The starting design was a 113-residue nanobody against a T9SS type A sorting domain-containing protein from the Bacteroidota/Chlorobiota group.

Target sequence: MTACDSQQQQDEFVSSASDTPSGFVRTDSNGAIVDDDKDDWRIAPIYGGKVRLDPPYPNPATVDFVTIPVTILEFNSIQGGLSLRARDASGNLRTLDDILDSSDPGAYIFRFSPALLARTGLIRLFIFDRLGELVSYGDLMVE

Starting binder: QVQLQESGGGLVQAGGSLRLSCAASGNTDIIHVVGWYRQAPGKEREFVAAIFNNGRTVYADSVKGRFTISRDNAKNTVYLQMNSLKPEDTAVYYCASDNRAYWGQGTQVTVSS

In silico complex, binder last:
Amino acid sequence: MTACDSQQQQDEFVSSASDTPSGFVRTDSNGAIVDDDKDDWRIAPIYGGKVRLDPPYPNPATVDFVTIPVTILEFNSIQGGLSLRARDASGNLRTLDDILDSSDPGAYIFRFSPALLARTGLIRLFIFDRLGELVSYGDLMVE
Amino acid sequence: QVQLQESGGGLVQAGGSLRLSCAASGNTDIIHVVGWYRQAPGKEREFVAAIFNNGRTVYADSVKGRFTISRDNAKNTVYLQMNSLKPEDTAVYYCASDNRAYWGQGTQVTVSS
């Protein structure tokens, strides 16, 4: 694999994040997967082996906080932290939560209230590094 | 506010076993992940193992197969069972929770050859 192949895979990953949401990983309140969606919550090719995610839970979300487990596997693999974002009704990206110091390997979480989304239905969430590079994306069903 | 307190450290011969405890008190309902970290003299603190509320566990490669993390929700306590201990495991062990916002005071583990 050359550097051009890795960037092409990353560009394709980023392009796929713009697709219309069509499913989600269904989880219970303890985080157990009830129905899987293999297209959700994959790690961007440039972060392979450096970051692991578990799907958000609970999904569907109602009034309880949603948790997304994050594991950082390599020292200095994530510059400046990670940001969980979603588009608001105007199409602007809005931060739901941040992990501000993720330079060390370890266990972290995102945690946010579904009320921040201000709408129901199937909503795409994005995880970026602090330089704006896409790390992962997936869908949350808000009821 | 959450308080974490480690216990179970001590001196052990190489090849031996030790169990560390991380007891949580205060507003423990806000804890969603507990991790163990360690720091040897002159070295940076490193990740050892963690357990999430969903039961998922994660281990550093250096301890995988030798250490086991577990949780007793009734006691608000997370355990680190350390088997097949090596001199390289000598460190102060800390537990931390929720993006390392809450830390214990540490417990010394010394593995003699």
């Amino acid at each position: 694999m050359t550097a051009c192949d890795s960037q092409q895979q990353q560009d394709e990953f980023v392009s796929s994040a713009s697709d219309t949401p069509s499913g989600f990983v269904r989880t219970d309140s303890n985080g157990a997967i009830v129905d899987d969606d293999k297209d959700d919550w994959r790690i961007a090719p440039i972060y392979g082996g450096k970051v692991r995610l578990d799907p958000p839970y609970p999904n569907p979300a109602t009034v309880d906080f949603v948790t997304i487990p994050v594991t950082i596997l390599e020292f200095n693999s994530i510059q400046g932290g990670l940001s969980l974002r979603a588009r608001d009704a105007s199409g602007n990206l809005r931060t739901l939560d941040d992990i501000l110091d993720s330079s060390d390997p370890g266990a972290y979480i995102f945690r946010f209230s579904p009320a921040l989304l201000a709408r129901t239905g199937l909503i795409r969430l994005f995880i970026f590094d602090r330089l704006g590079e896409l790390v992962s994306y997936g869908d949350l069903m808000v009821e | 506010q959450v308080q974490l307190q480690e216990s179970g450290g001590g001196l052990v011969q190489a090849g031996g076993s030790l169990r560390l405890s991380c007891a949580a008190s205060g507003n423990t309902d806000i804890i969603h992940v507990v991790g163990w970290y360690r720091q040897a003299p002159g070295k940076e603190r490193e990740f050892v193992a963690a357990i999430f509320n969903n039961g998922r566990t994660v281990y550093a490669d250096s301890v995988k197969g030798r250490f086991t993390i577990s949780r007793d929700n009734a006691k608000n306590t997370v355990y680190l069972q350390m088997n097949s201990l090596k001199p390289e495991d000598t460190a102060v062990y800390y537990c931390a929770s929720d993006n390392r916002a809450y830390w214990g005071q540490g417990t010394q583990v010394t593995v003699s050859s």

All structures and binding changes were computed predictions, not laboratory measurements. Residues are numbered sequentially along each chain, not by an antibody scheme.

The binder used its framework and all three binding loops (CDRs). Its His32 lay against target Ile109 and Arg111, while its Tyr37 and Asn99 hydrogen-bonded to the backbone of target Ala107 and Ile109, respectively. Binder Phe47 covered target Pro105 and Gly106, and binder Phe52 rested on target Pro69, Ala107 and Ile109. Salt bridges joined binder Arg56 to target Asp54 and binder Arg100 to target Asp104.

## Trial 1: position 100

Mutating arginine 100 to isoleucine in the binder's CDR3 was expected to lower affinity. Isoleucine leaned on target Tyr108 but gave up the salt bridge to target Asp104, which binder Arg45 took over. A purely nonpolar side chain may have been a poor neighbor for this acidic loop. The starting sequence remained the working design.

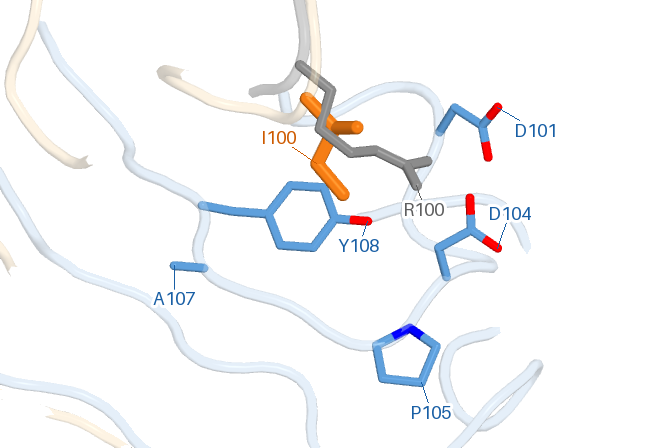
Arginine 100 to isoleucine, with the old side chain gray, the new one orange and target residues, including Asp104 and Tyr108, blue. In every panel, a dashed line is a polar contact in that particular model; only those that persist from model to model count as bonds in the text.

## Trial 2: position 54

With asparagine 54 changed to leucine in CDR2, predicted affinity was lower than the working design's. Asparagine had touched target Gly31 and Tyr57, whereas leucine lay along target Asn30, Gly31 and Ala32. These loops perhaps preferred something smaller and more polar, and the mutation was dropped.

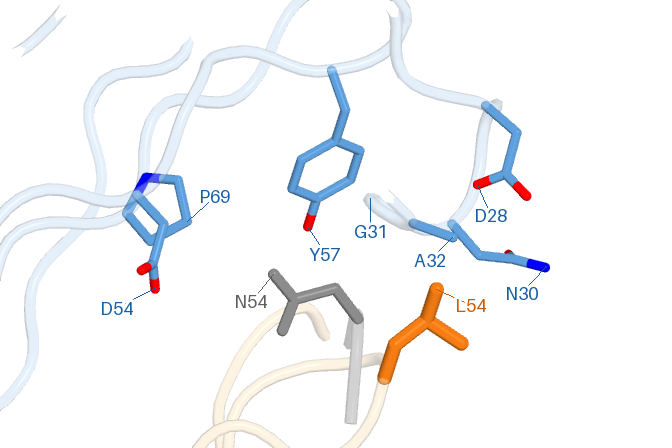
Asparagine 54 to leucine, near target Asn30, Gly31, Ala32 and Tyr57.

## Trial 3: position 56

On this prediction, arginine 56 to serine in CDR2 would make binding stronger. Arginine had paired with target Asp54 but also pressed its positive charge against target Arg52. Serine held the same aspartate through a hydrogen bond, probably relieving the repulsion. A salt bridge has to be judged together with its neighbors. Ser56 entered the working design.

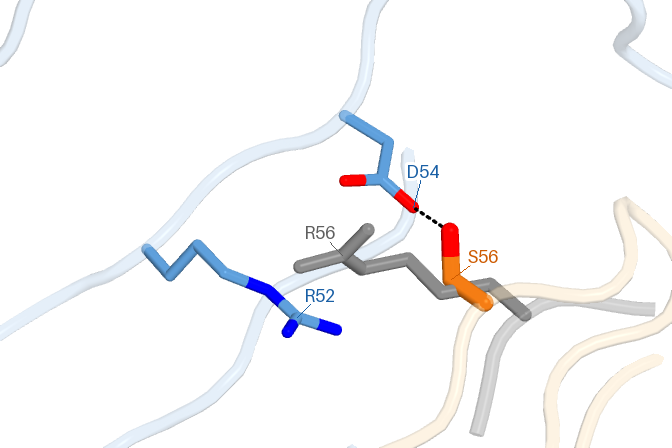
Arginine 56 to serine, beside target Arg52 and Asp54.

## Trial 4: positions 30 and 54

Isoleucine 30 to serine in CDR1, with asparagine 54 to threonine, was a predicted gain for binding. Binder position 30 had no lasting contact in either form. Binder Asn54 had by now formed a hydrogen bond to target Asp54; threonine exchanged it for contact with target Tyr57 and stayed against target Gly31. Elsewhere, binder Phe47, Val58 and Arg100 gained contacts with target Thr71, Arg52 and Tyr108, respectively. Both mutations were kept, though their contributions could not be separated.

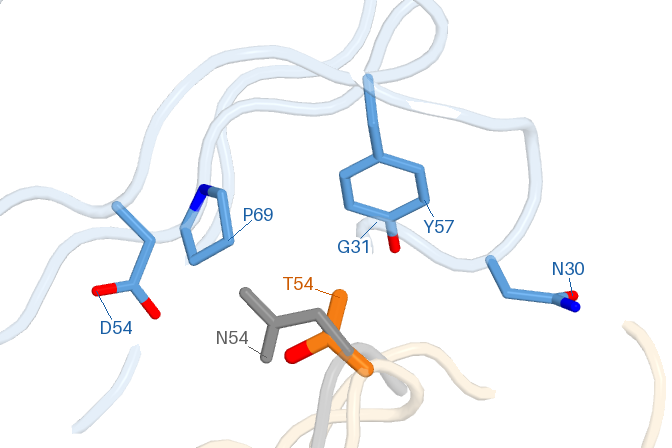
Asparagine 54 to threonine, near target Gly31, Asp54 and Tyr57.

## Trial 5: positions 33 and 34

If valine 33 to alanine and valine 34 to isoleucine were made in CDR1, modelled binding would probably be compromised. Alanine lost a faint contact with target Ile109, and binder position 34 stayed off the interface. Binder Asp98 and Asn99 actually gained contacts, so the interface did not explain the decline. The pair was set aside.

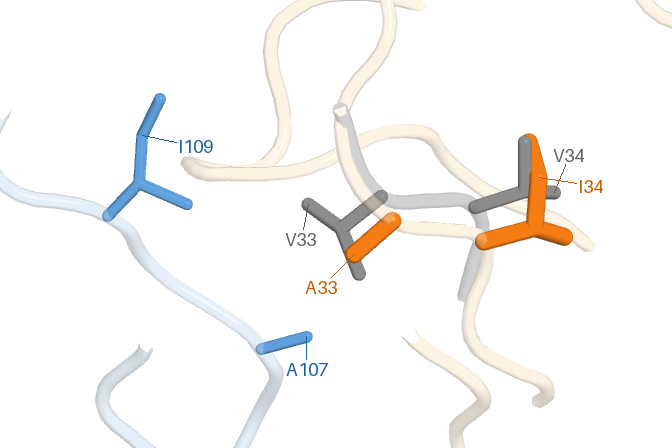
Valine 33 to alanine and valine 34 to isoleucine, with target Ala107 and Ile109.

## Trial 6: position 56

Serine 56 to glutamate was expected to reduce affinity. In the working design, serine hydrogen-bonded to both target Arg52 and Asp54. Glutamate lost those bonds and brought a negative charge close to the aspartate. With opposite target charges side by side, either charge on the binder seemed to risk repulsion. Neutral serine stayed.

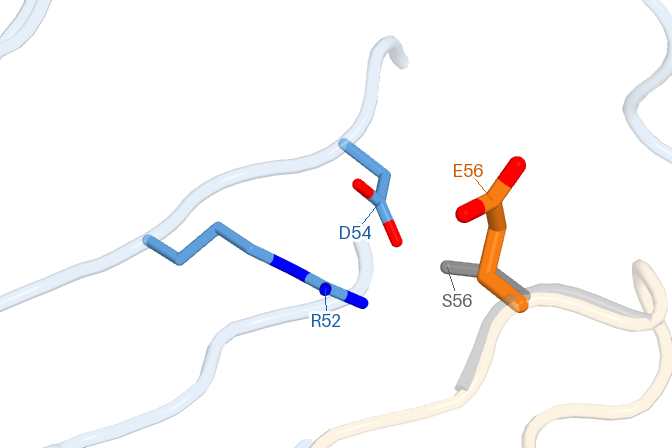
Serine 56 to glutamate, beside target Arg52 and Asp54.

## Trial 7: position 98

Changing aspartate 98 to alanine in CDR3 put predicted affinity below the working design's. A glancing contact with target Ile109 disappeared, while binder Arg100 gained a salt bridge to target Asp101. These shifts offered no clear reason for the loss, and aspartate was retained.

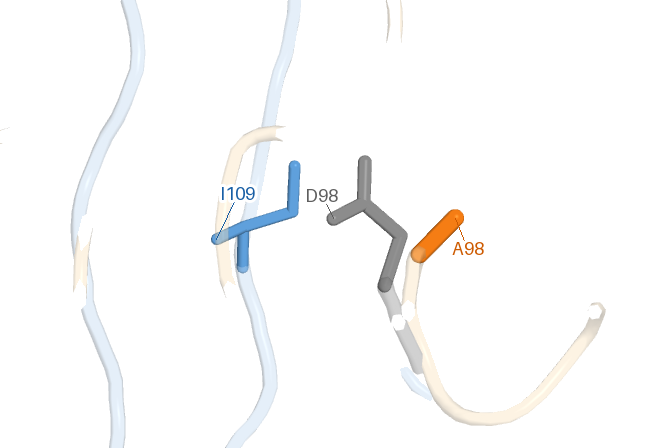
Aspartate 98 to alanine, near target Ile109.

## Trial 8: positions 52, 58 and 99

On this prediction, phenylalanine 52 to valine, valine 58 to lysine and asparagine 99 to aspartate would together make binding far weaker. The variant could not be placed reliably on the target and was discarded. In CDR2, valine may have left target Pro69 and Ile109 poorly covered, and lysine may have repelled target Arg52. In CDR3, aspartate may have broken the hydrogen bond to the backbone of target Ile109. No single cause was isolated.

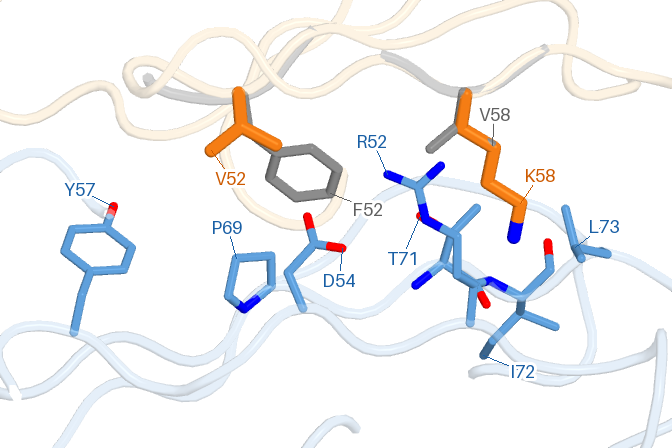
Phenylalanine 52 to valine and valine 58 to lysine, laid onto the earlier design's pose near target Arg52, Pro69 and Thr71.

## Trial 9: positions 54 and 100

Threonine 54 to valine with arginine 100 to leucine was a large predicted loss for binding. Valine, shaped like threonine but lacking its hydroxyl, still met target Gly31 and Tyr57. Leucine stayed against target Tyr108 but could neither hydrogen-bond to it nor pair with target Asp104. Lost polarity at either site could have been responsible, and neither mutation was kept.

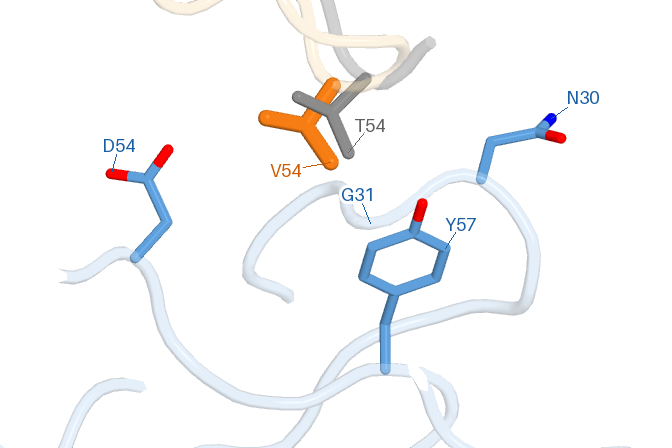
Threonine 54 to valine, near target Gly31, Asp54 and Tyr57.

## Trial 10: positions 54 and 100

If threonine 54 to valine were paired with arginine 100 to phenylalanine, modelled binding would probably be severely compromised. Valine added contact with target Asn30, and the aromatic ring rested on target Tyr108, but arginine's polar bonds were again missing. Nonpolar contact apparently did not compensate, although the shared valine left the cause open. The working design stood.

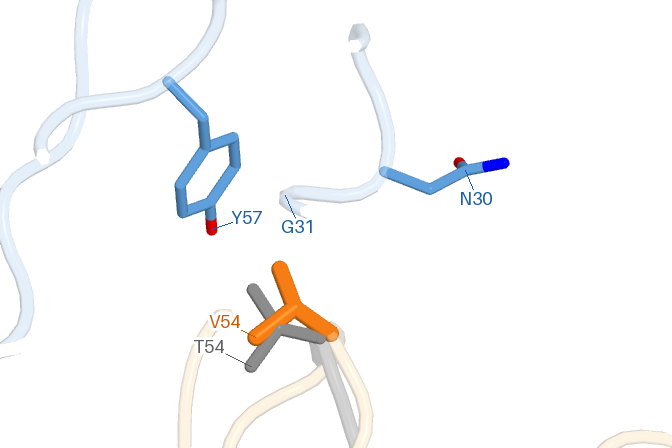
Threonine 54 to valine, with target Asn30, Gly31 and Tyr57.

## Trial 11: positions 33, 98 and 100

Together, valine 33 to alanine, aspartate 98 to alanine and arginine 100 to histidine were expected to raise affinity. Binder Ala98 settled against target Ile109, while binder Ala33 only grazed target Ala107. Histidine skimmed the target from Asp104 to Tyr108, leaving framework Arg45 to pair with that aspartate. Binder Asn99 gained a backbone-to-backbone hydrogen bond with target Ala107, though binder His32 lost its bond to target Arg111.

All three mutations were carried forward. Both alanines had appeared in unfavorable variants, which suggested that their effects depended on their neighbors.

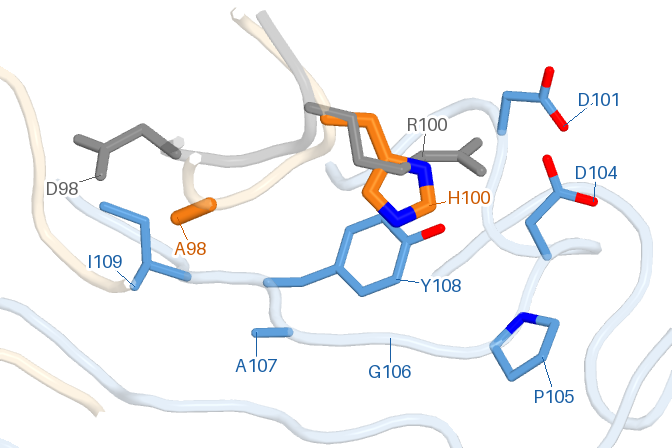
Arginine 100 to histidine and aspartate 98 to alanine, near target Asp104, Tyr108 and Ile109.

## Trial 12: position 100

With histidine 100 changed to lysine, predicted affinity was similar to the working design's. Lysine hydrogen-bonded to target Tyr108 and the backbone of target Pro105, but binder Arg45 lost its salt bridge to target Asp104. The gains and the loss may have cancelled, and histidine stayed.

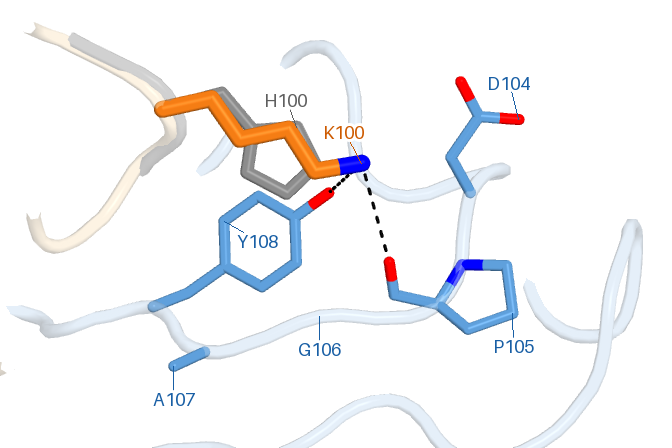
Histidine 100 to lysine, near target Asp104, Pro105 and Tyr108.

## Trial 13: positions 32, 54 and 97

On this prediction, histidine 32 to phenylalanine, threonine 54 to leucine and serine 97 to leucine would make binding much weaker. Each CDR received a larger, more hydrophobic residue, yet their contacts hardly changed, apart from binder Leu54 reaching target Asn30. The salt bridge from binder Arg45 to target Asp104 vanished, but that alone did not explain so large a drop. The set was rejected.

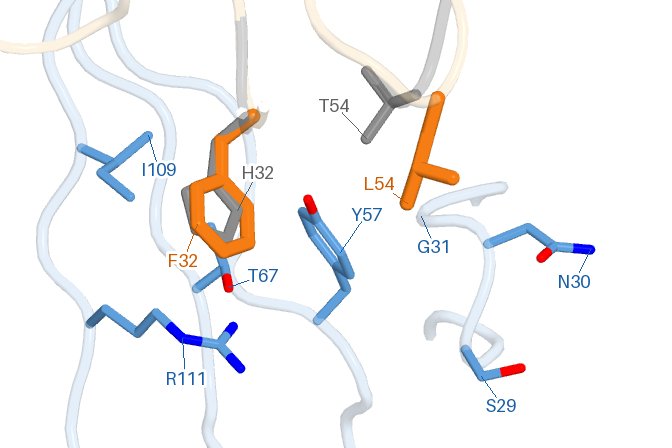
Threonine 54 to leucine and histidine 32 to phenylalanine, with target Gly31, Tyr57, Ile109 and Arg111.

## Trial 14: positions 98, 99 and 100

Combining alanine 98 to aspartate, asparagine 99 to glutamine and histidine 100 to arginine was a predicted loss for binding. Aspartate only brushed target Ile109, while glutamine preserved the bonds to the target backbone. Arginine paired with target Asp101 and Asp104 as binder Arg45 let go, and binder His32 regained its bond to target Arg111. These plausible contacts did not account for the result, and the working design was unchanged.

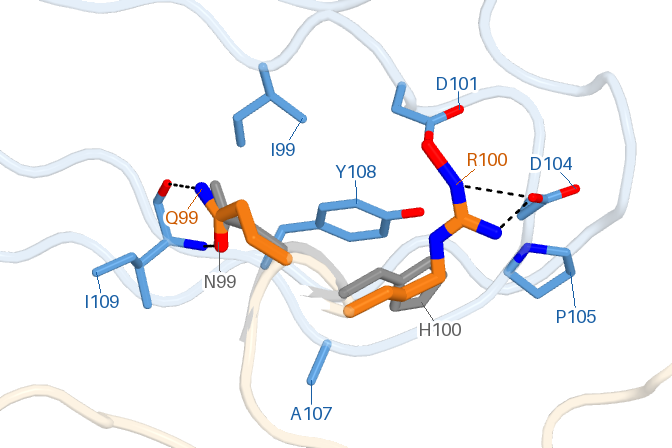
Asparagine 99 to glutamine and histidine 100 to arginine, near target Asp101, Asp104, Tyr108 and Ile109.

## Trial 15: position 98

If alanine 98 to aspartate were made alone, modelled binding would probably be almost untouched. Both side chains lay against target Ile109. Alanine was retained, but it appeared not to be essential to the gain in trial 11.

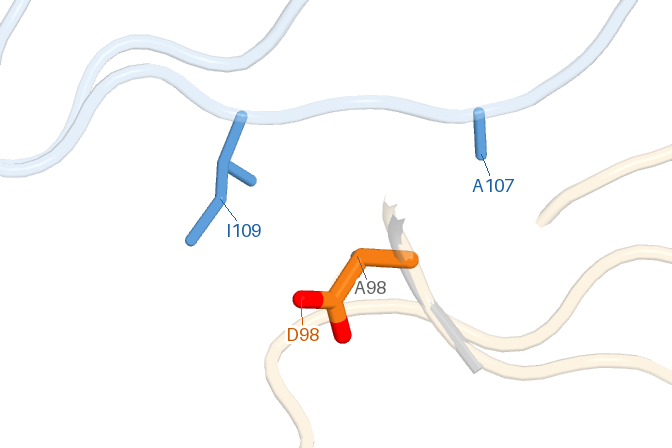
Alanine 98 to aspartate, beside target Ala107 and Ile109.

## Trial 16: positions 53, 54 and 56

Asparagine 53 to aspartate, threonine 54 to glutamine and serine 56 to lysine in CDR2 were together expected to lower affinity. Aspartate, like asparagine, only grazed target Tyr57, and glutamine lost threonine's contact with that ring. Lysine replaced serine's hydrogen bond to target Asp54 with a salt bridge. The lost contact or a positive charge near target Arg52 may have outweighed it. None was adopted.

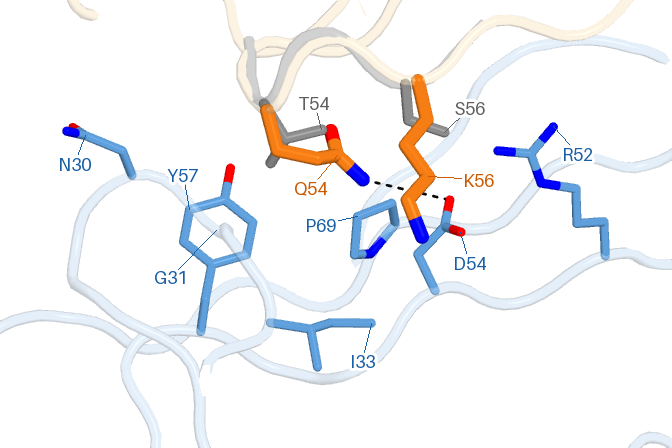
Threonine 54 to glutamine and serine 56 to lysine, near target Gly31, Arg52, Asp54 and Tyr57.

## The resulting design

The best design came from trial 11: QVQLQESGGGLVQAGGSLRLSCAASGNTDSIHAVGWYRQAPGKEREFVAAIFNTGSTVYADSVKGRFTISRDNAKNTVYLQMNSLKPEDTAVYYCASANHAYWGQGTQVTVSS

Its predicted binding was far better than the starting design's. It carried isoleucine 30 to serine, valine 33 to alanine, asparagine 54 to threonine, arginine 56 to serine, aspartate 98 to alanine and arginine 100 to histidine.

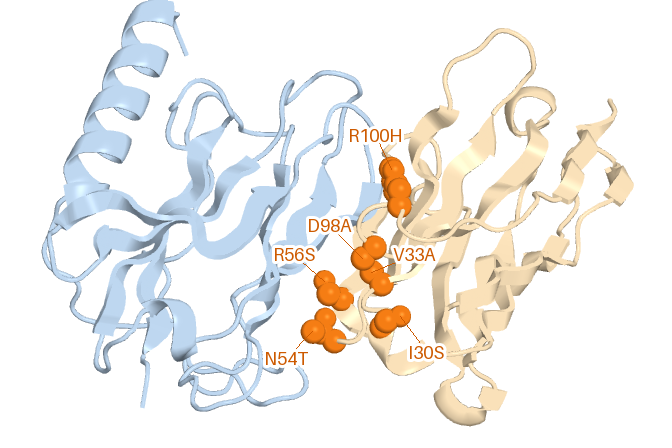
The whole final complex, with the target pale blue, the binder pale orange and side chains that differ from the start as orange spheres.

The predictions favored a binder that kept ring side chains, His32, Tyr37, Phe47 and Phe52, over the target surface around Pro69 and from Pro105 to Arg111. Binder Tyr37 and Asn99 held the target backbone, and binder Val58 lay against target Arg52 and Thr71. None of these binder residues was mutated alone, so their individual importance remained an inference.

In CDR2, the predictions favored small, neutral, polar side chains: threonine at 54 against target Gly31 and Tyr57 and, most clearly, serine at 56 beside target Arg52 and Asp54. In the final CDR3, position 98 accepted alanine or aspartate, and position 100 accepted histidine or lysine, with binder Arg45 pairing with target Asp104 when histidine was present. The choices to avoid were a charge at binder position 56, a bulky residue at 54 and a hydrophobic one at 100.